User: Which surface of the target, a bacterial antibiotic biosynthesis monooxygenase, does this nanobody cover?

Target sequence: MHTAFIRIKVRTDSAESVAAAMRALVAPTLAEQGCHVYSFYRDLDDPSLFLCFEQWASRADLDTHGSTAHVQAFLRAFGPVIERWESNHATTLTNEYDSCNEP

Starting nanobody: EVQLVESGGGLVQPGGSLRLSCAASGFQKSDYMMYWVRQAPGKGLEWVSEIHNFGGYAKYADSVEGRFTISRDNAKNTLYLQMNSLRPEDTAVYYCAKSKRFSPGNVDYLDSRGQGTLVTVSS

Predicted complex (target, then binder):
Amino acid sequence: MHTAFIRIKVRTDSAESVAAAMRALVAPTLAEQGCHVYSFYRDLDDPSLFLCFEQWASRADLDTHGSTAHVQAFLRAFGPVIERWESNHATTLTNEYDSCNEP
Amino acid sequence: EVQLVESGGGLVQPGGSLRLSCAASGFQKSDYMMYWVRQAPGKGLEWVSEIHNFGGYAKYADSVEGRFTISRDNAKNTLYLQMNSLRPEDTAVYYCAKSKRFSPGNVDYLDSRGQGTLVTVSS
Repeated sequence: MHTAFIRIKVRTDSAESVAAAMRALVAPTLAEQGCHVYSFYRDLDDPSLFLCFEQWASRADLDTHGSTAHVQAFLRAFGPVIERWESNHATTLTNEYDSCNEP
Repeated sequence: EVQLVESGGGLVQPGGSLRLSCAASGFQKSDYMMYWVRQAPGKGLEWVSEIHNFGGYAKYADSVEGRFTISRDNAKNTLYLQMNSLRPEDTAVYYCAKSKRFSPGNVDYLDSRGQGTLVTVSS
């Protein structure tokens, strides 16, 4: 399981078009091999700041996601308006009690 | 261990071209934005170019746009900077760098950089 948290700050005058494009990424991404979680969020205080939470079965699945037409089209269209993009890759903090008593 | 090793620098005449390479190892390149920065003699560090970790978009400093091209070869784990129409003001030590952030024009977020390769453009 590979987890990523993404923060994307865009030009304020482009925030609505970016939000619409991010919503359009969700369905095709969830259909990709190994995608478990893919969701976008908008910051409550800064409407031009977006967050993404992703979980993939493997690193290879995430790398393939980056090469898809829908991701590449998004980056071509909106790369010029991105002011900041930060990626944090992580592993889940597991609770040992979560594995108890699974029939 | 993270290693970034720049190469391809040298002496070139104004109007000439050079291609810089950066061999990267010890990290997953898809996790990081890659970029070139430079330091002219006696000057601070200047952002030159940046490429997204998935390769779909690149950005350039105004002073080099139209003359320089950043690219990456994921199979070779290598970052390139093609420099055309070189000018004396391009003389600097060039470093490749990585960051978890894509923030054009901002050098404050460098996670690591190499030892650099010297480019001299002599008039």

Model: It covers a helical stretch of the target, from Arg59 to Val81, and the adjoining strand, from Glu83 to His89. All structures and outcomes here are predicted, and none is measured. Residues are numbered sequentially along each chain, without an antibody numbering scheme.

User: What does Ser103Glu do in the binder's CDR3?

Model: Ser103 only grazes target Glu83 and Arg84. With the replacement, the modelled interface improves, and this variant becomes the current lead. Glu103 rests against Arg84, probably helped by its longer reach and opposite charge, although no salt bridge appears. Binder Arg101 also ends up near the similarly charged Arg84.

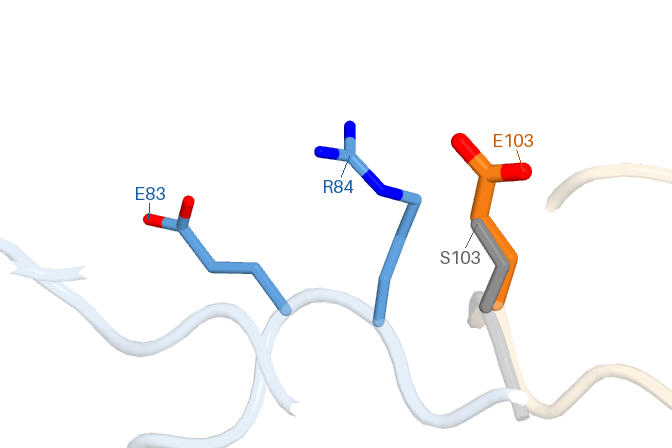
Ser103Glu beside target Glu83 and Arg84, with the old side chain in gray, the new one in orange and target residues in blue. In every panel, a dashed line is a polar contact in that particular model; the text goes by what most predictions agree on, which may be fewer bonds.

User: How about Phe54Tyr/Tyr57Gly in CDR2?

Model: Phe54 lies against target Gly66 and hydrogen-bonds through its backbone to Gln72, while Tyr57 covers Leu75, Gly79 and Pro80. The variant ranks far lower than the current lead. No reliable binding arrangement emerges, so there are no new contacts to interpret. Removing one ring or adding a hydroxyl to the other could disturb packing against the helices.

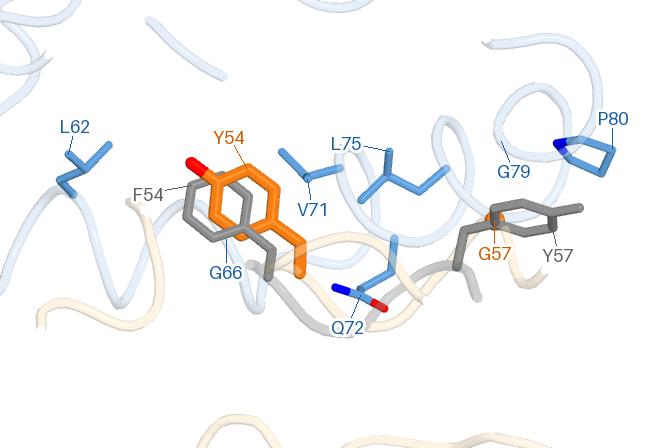
Phe54Tyr/Tyr57Gly, with target Gly66, Gln72, Leu75, Gly79 and Pro80.

User: And Phe102Ser in CDR3?

Model: Phe102 touches target Trp85, and their backbones share a hydrogen bond. The replacement is predicted to strengthen binding and is carried forward. Ser102 keeps both interactions, so the contacts do not explain the gain. Possibly a small side chain fits more easily where the backbones pair.

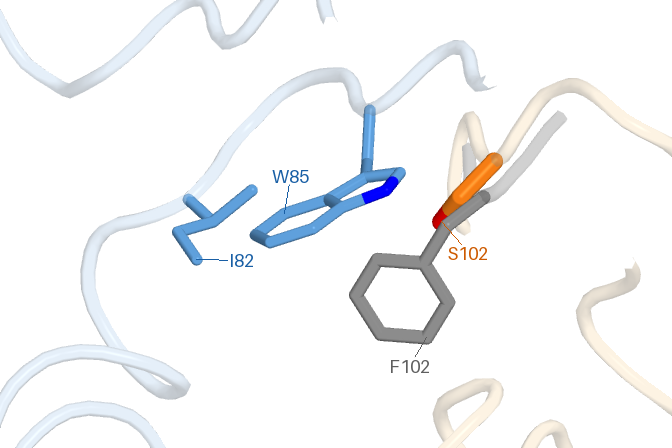
Phe102Ser next to target Ile82 and Trp85.

User: What happens with Gly56Val/Lys100Thr?

Model: Gly56 in CDR2 brushes target Gln72, Leu75 and Arg76, and Lys100 in CDR3 pairs backbone to backbone with target Ser87. The modelled interface deteriorates sharply. Val56 presses on those helical residues, while Thr100 retains the backbone bond. Valine may crowd a spot suited to glycine, or the lysine's charge may be missed.

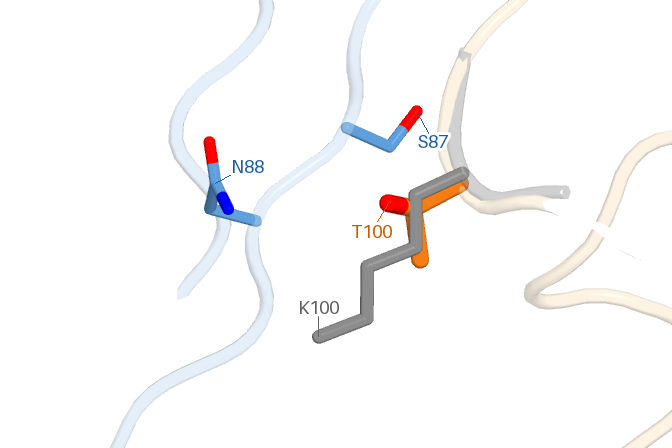
Lys100Thr alongside target Ser87 and Asn88.

User: What about Phe54Leu by itself?

Model: In the current lead, Phe54 contacts target Gly66, Val71 and Leu75, with its backbone bonded to Gln72. Leucine ranks worse. It preserves these interactions except the one with Val71, suggesting that the broader aromatic ring fills this hydrophobic patch more completely.

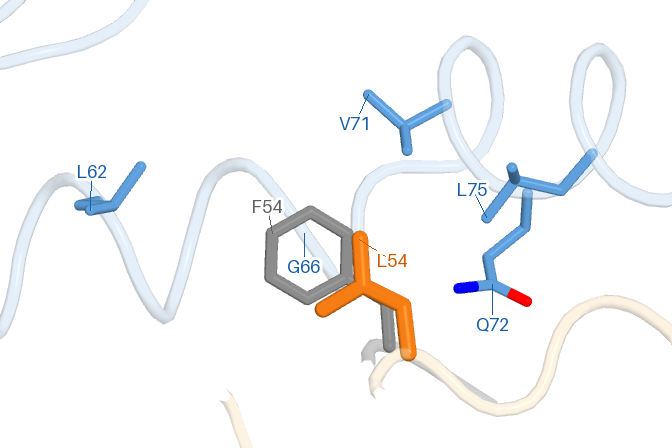
Phe54Leu among target Leu62, Gly66, Val71, Gln72 and Leu75.

User: How does Ser102Arg/Glu103Asp fare?

Model: Ser102 touches target Trp85 and pairs with its backbone, while Glu103 leans on target Arg84. The predicted effect is strongly negative. The binder cannot be placed on the target with confidence. A bulky arginine or a shorter acidic side chain might upset the pairing with the strand, but this variant cannot separate them.

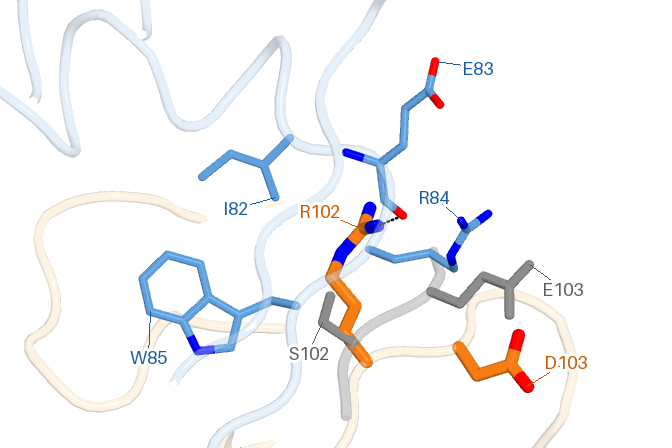
Ser102Arg/Glu103Asp by target Ile82, Glu83, Arg84 and Trp85.

User: What comes of Met33Phe/Asn53Pro?

Model: Met33 in CDR1 has no consistent contact with the target, and Asn53 in CDR2 hardly reaches target Ser87. This pair ranks far higher, and both replacements enter the current lead. Phe33 settles against target Trp85, whereas Pro53 makes no lasting contact. Binder Ser30 loses a hydrogen bond to target Arg59, and binder Ser102 its packing against Trp85. Aromatic packing and a loop stiffened by proline are both plausible contributors, though neither is tested alone.

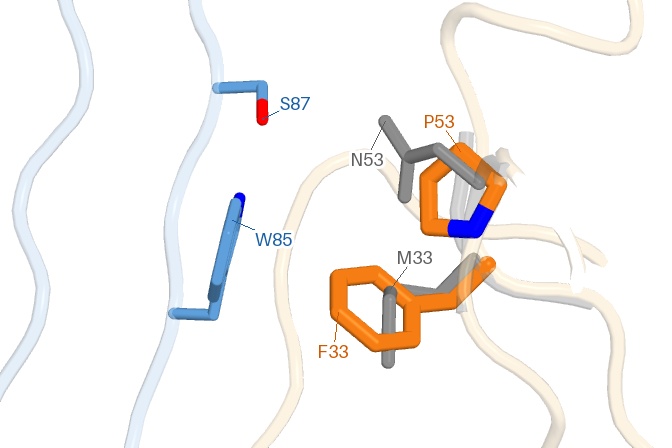
Met33Phe/Asn53Pro, with target Trp85 and Ser87.

User: And Asp31Pro/Glu103Asp?

Model: Asp31 in CDR1 forms a salt bridge with target Arg59 and both touches and hydrogen-bonds to His89. Glu103 sits against target Arg84. The modelled interface improves, so both replacements are kept.

Pro31 nestles against target Arg59, Leu62 and His89, and Asp103 stays on Arg84. The backbones of binder Gln28 and Lys29 now hydrogen-bond to Arg59, while binder Ser30 trades a hydrogen bond to target Asp63 for contact with His89. Proline may shape CDR1 so that its backbone meets the arginine, although Asp103 could also contribute.

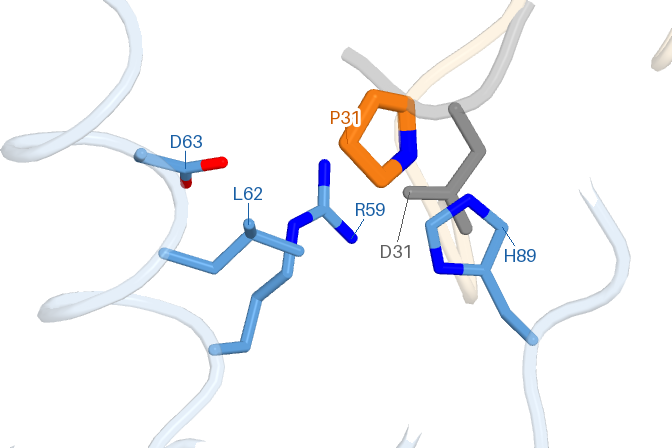
Asp31Pro near target Arg59, Leu62, Asp63 and His89.

User: What does Ser30Arg/Tyr57Ser do?

Model: Ser30 touches target His89, and Tyr57 now spans target Leu75, Gly79 and Ile82. The ranking is about the same, and the current lead stays. Arg30 keeps the His89 contact and adds hydrogen bonding to target Ser87, including its backbone. Ser57 reaches only Leu75. Binder Phe54 also loses contact with target Val71 and Leu75, and binder Lys59 its bond to the backbone of target Pro80. Gains on the strand may offset losses on the helices.

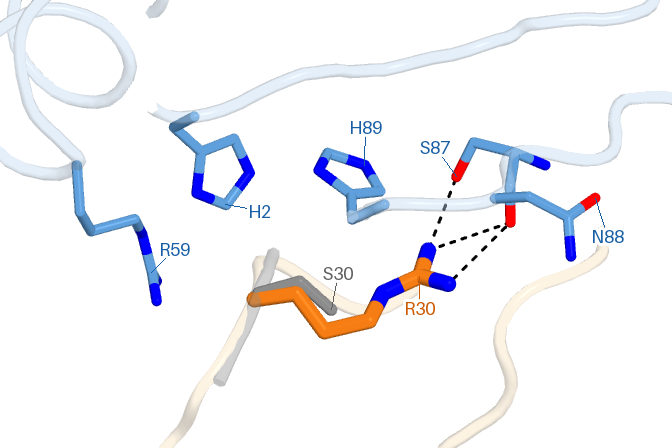
Ser30Arg, with target Arg59, Ser87, Asn88 and His89.

User: How about Pro31Asp/His52Leu?

Model: Pro31 meets target Arg59, Leu62 and His89, while His52 in CDR2 lies against target Leu75 and Trp85. Together the replacements are predicted to weaken binding greatly. Leu52 keeps the same partners. Asp31 restores the salt bridge to Arg59 and still touches His89, but leaves Leu62. CDR1 returns to its starting contacts, losing the backbone bonds from Gln28 and Lys29 to target Arg59. That shift may be costly, and leucine may also fit less well than the flat histidine ring.

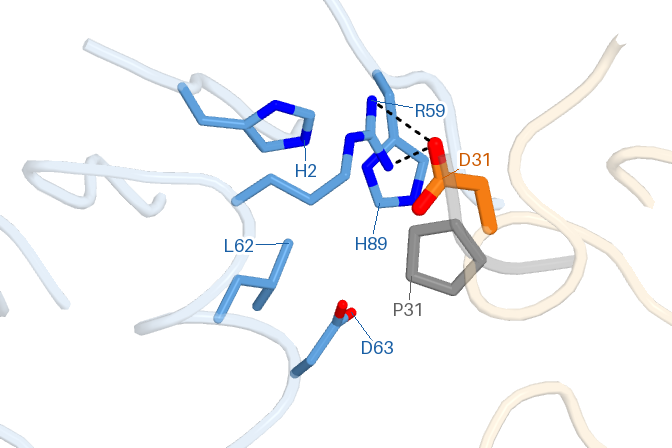
Pro31Asp beside target Arg59, Leu62, Asp63 and His89.

User: What is the effect of Lys29Arg in CDR1?

Model: Lys29 hydrogen-bonds to target Arg59 through its backbone. The predicted effect is roughly neutral, and lysine is retained. Arg29 makes the same bond, which probably depends little on which of these side chains is attached.

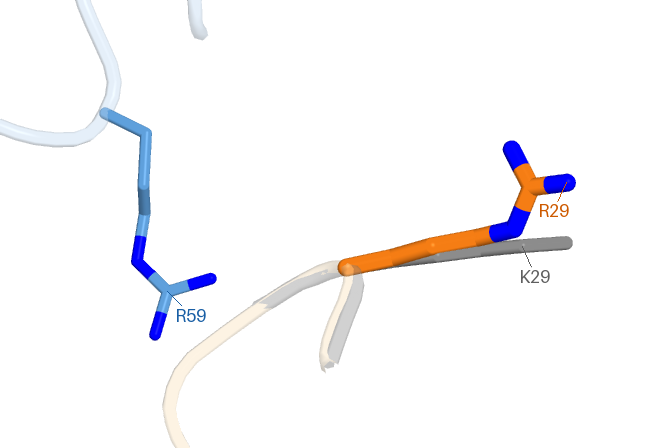
Lys29Arg and target Arg59.

User: And Arg101Lys in CDR3?

Model: Arg101 lies along target Glu86 and forms a salt bridge with it. This variant ranks about level with the current lead and is not adopted. Lys101 still touches Glu86, but neither it nor binder Lys100 keeps a salt bridge there. Those bridges may add little, as often happens when water competes for charged groups.

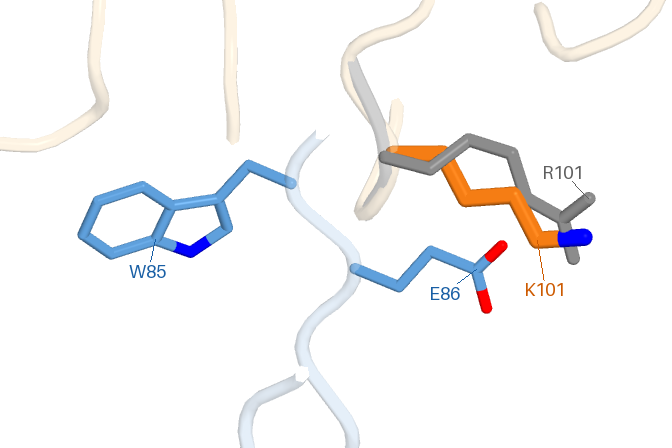
Arg101Lys by target Trp85 and Glu86.

User: What about Ser30Arg/Pro31Asp?

Model: Both existing residues touch target His89, and Pro31 also contacts target Arg59 and Leu62. The modelled interface deteriorates. Arg30 forms a salt bridge with target Asp63, and Asp31 with Arg59. However, binder Gln28 and Lys29 lose their backbone bonds to Arg59, and binder Lys59 its bond to target Pro80. The new charge pairs seem not to compensate for the loop arrangement seen with proline.

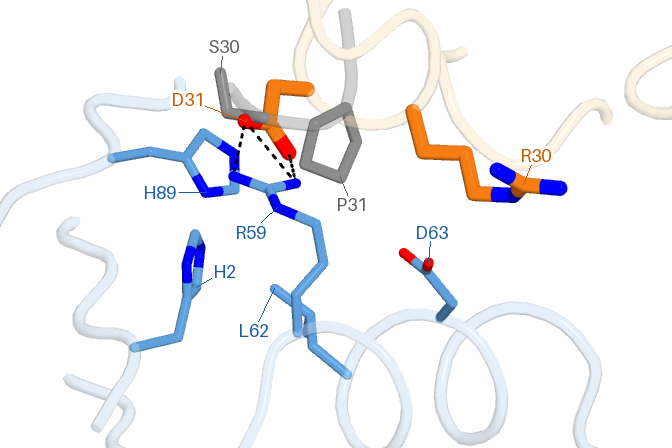
Ser30Arg/Pro31Asp, with target Arg59, Leu62, Asp63 and His89.

User: How does Ser102Arg do alone?

Model: Ser102 rests against target Trp85, with their backbones hydrogen-bonded. Arginine ranks far worse. It keeps those interactions and adds a hydrogen bond to the backbone of target Ile82. Meanwhile, binder Tyr57 shifts from Ile82 to target Pro80, and binder Lys59 loses its bonds to the backbones of target Gly79 and Pro80. The long side chain probably crowds its neighbors, consistent with serine also outranking phenylalanine here.

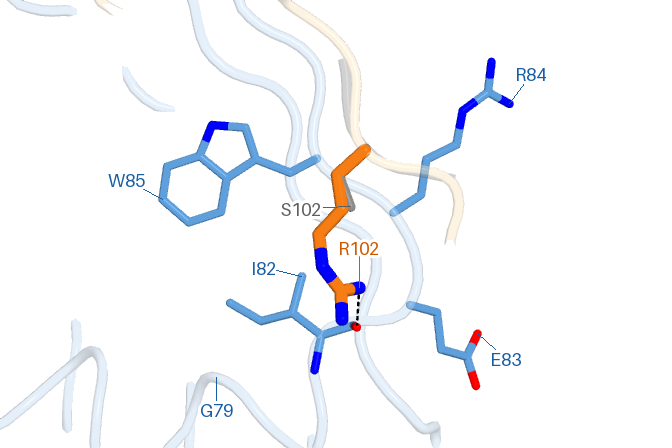
Ser102Arg near target Gly79, Ile82, Arg84 and Trp85.

User: What happens with Gln28Asp/Gly56Lys?

Model: The backbone of Gln28 bonds to target Arg59, and Gly56 only skims target Gln72, Leu75 and Arg76. The pair is predicted to weaken binding substantially. Asp28 preserves the bond, and Lys56 leans on Gln72. Binder Tyr57 again moves from target Ile82 to Pro80, and binder Lys59 releases target Gly79 and Pro80. As with valine, added bulk at position 56 may displace CDR2, though a cost from Asp28 cannot be excluded.

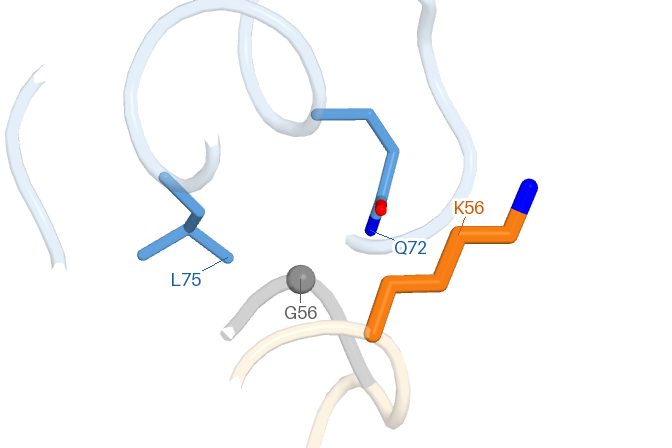
Gly56Lys next to target Gln72 and Leu75.

User: And Phe54Gln/Lys100Tyr?

Model: Phe54 covers target Gly66, Val71 and Leu75 and bonds through its backbone to Gln72. Lys100 has a salt bridge to target Glu86 and backbone pairing with Ser87. The variant ranks much lower. Both backbone interactions survive, but Gln54 loses Val71 and Leu75, while Tyr100 exchanges the salt bridge for packing against target Ser87 and His89. Polar glutamine likely suits the hydrophobic patch poorly, although tyrosine may share the responsibility.

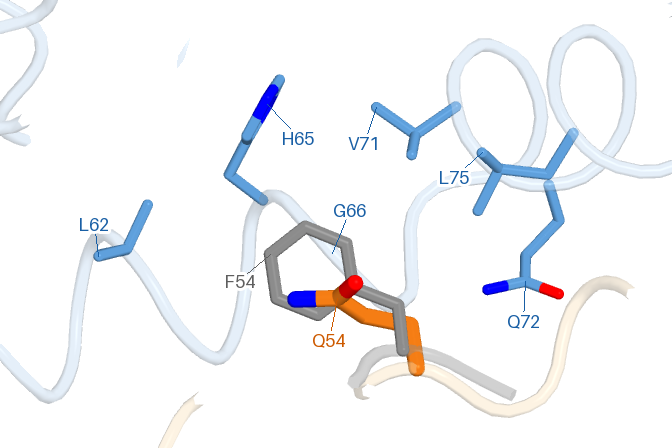
Phe54Gln among target Gly66, Val71, Gln72 and Leu75.

User: Which design ranks highest overall, and what does this target want from a binder?

Model: The best carries Asp31Pro/Met33Phe/Asn53Pro/Phe102Ser/Ser103Asp. It ranks far higher than the start, and its interface is predicted with confidence.

Its sequence: EVQLVESGGGLVQPGGSLRLSCAASGFQKSPYFMYWVRQAPGKGLEWVSEIHPFGGYAKYADSVEGRFTISRDNAKNTLYLQMNSLRPEDTAVYYCAKSKRSDPGNVDYLDSRGQGTLVTVSS

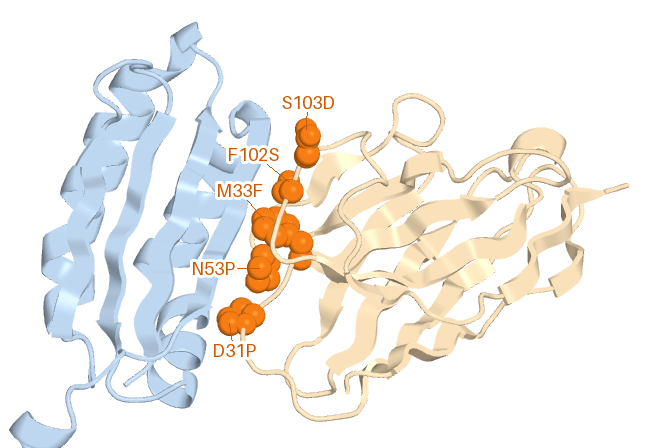
The whole final complex, with the target in pale blue, the binder in pale orange and side chains that differ from the start as orange spheres.

The predictions favor rings over the target's hydrophobic surface: binder Phe54 against Gly66, Val71 and Leu75, with binder Phe33 and His52 against Trp85. The evidence is clearest for Phe54, where even leucine ranks lower. Phe33 is supported only together with Pro53.

Along the target strand, they favor backbone pairing from binder positions 100 and 102 to Ser87 and Trp85, with a small side chain at 102 and an acidic one at 103 beside target Arg84. In CDR1, the highest-ranking designs carry Pro31 and offer backbone hydrogen bonds to target Arg59. Binder positions 29 and 101 accept either lysine or arginine.

The predictions argue against bulk at binder position 102 and against replacing Phe54. On the less direct evidence of paired replacements, they also disfavor adding a side chain at binder Gly56 or giving up Pro31 for a salt bridge.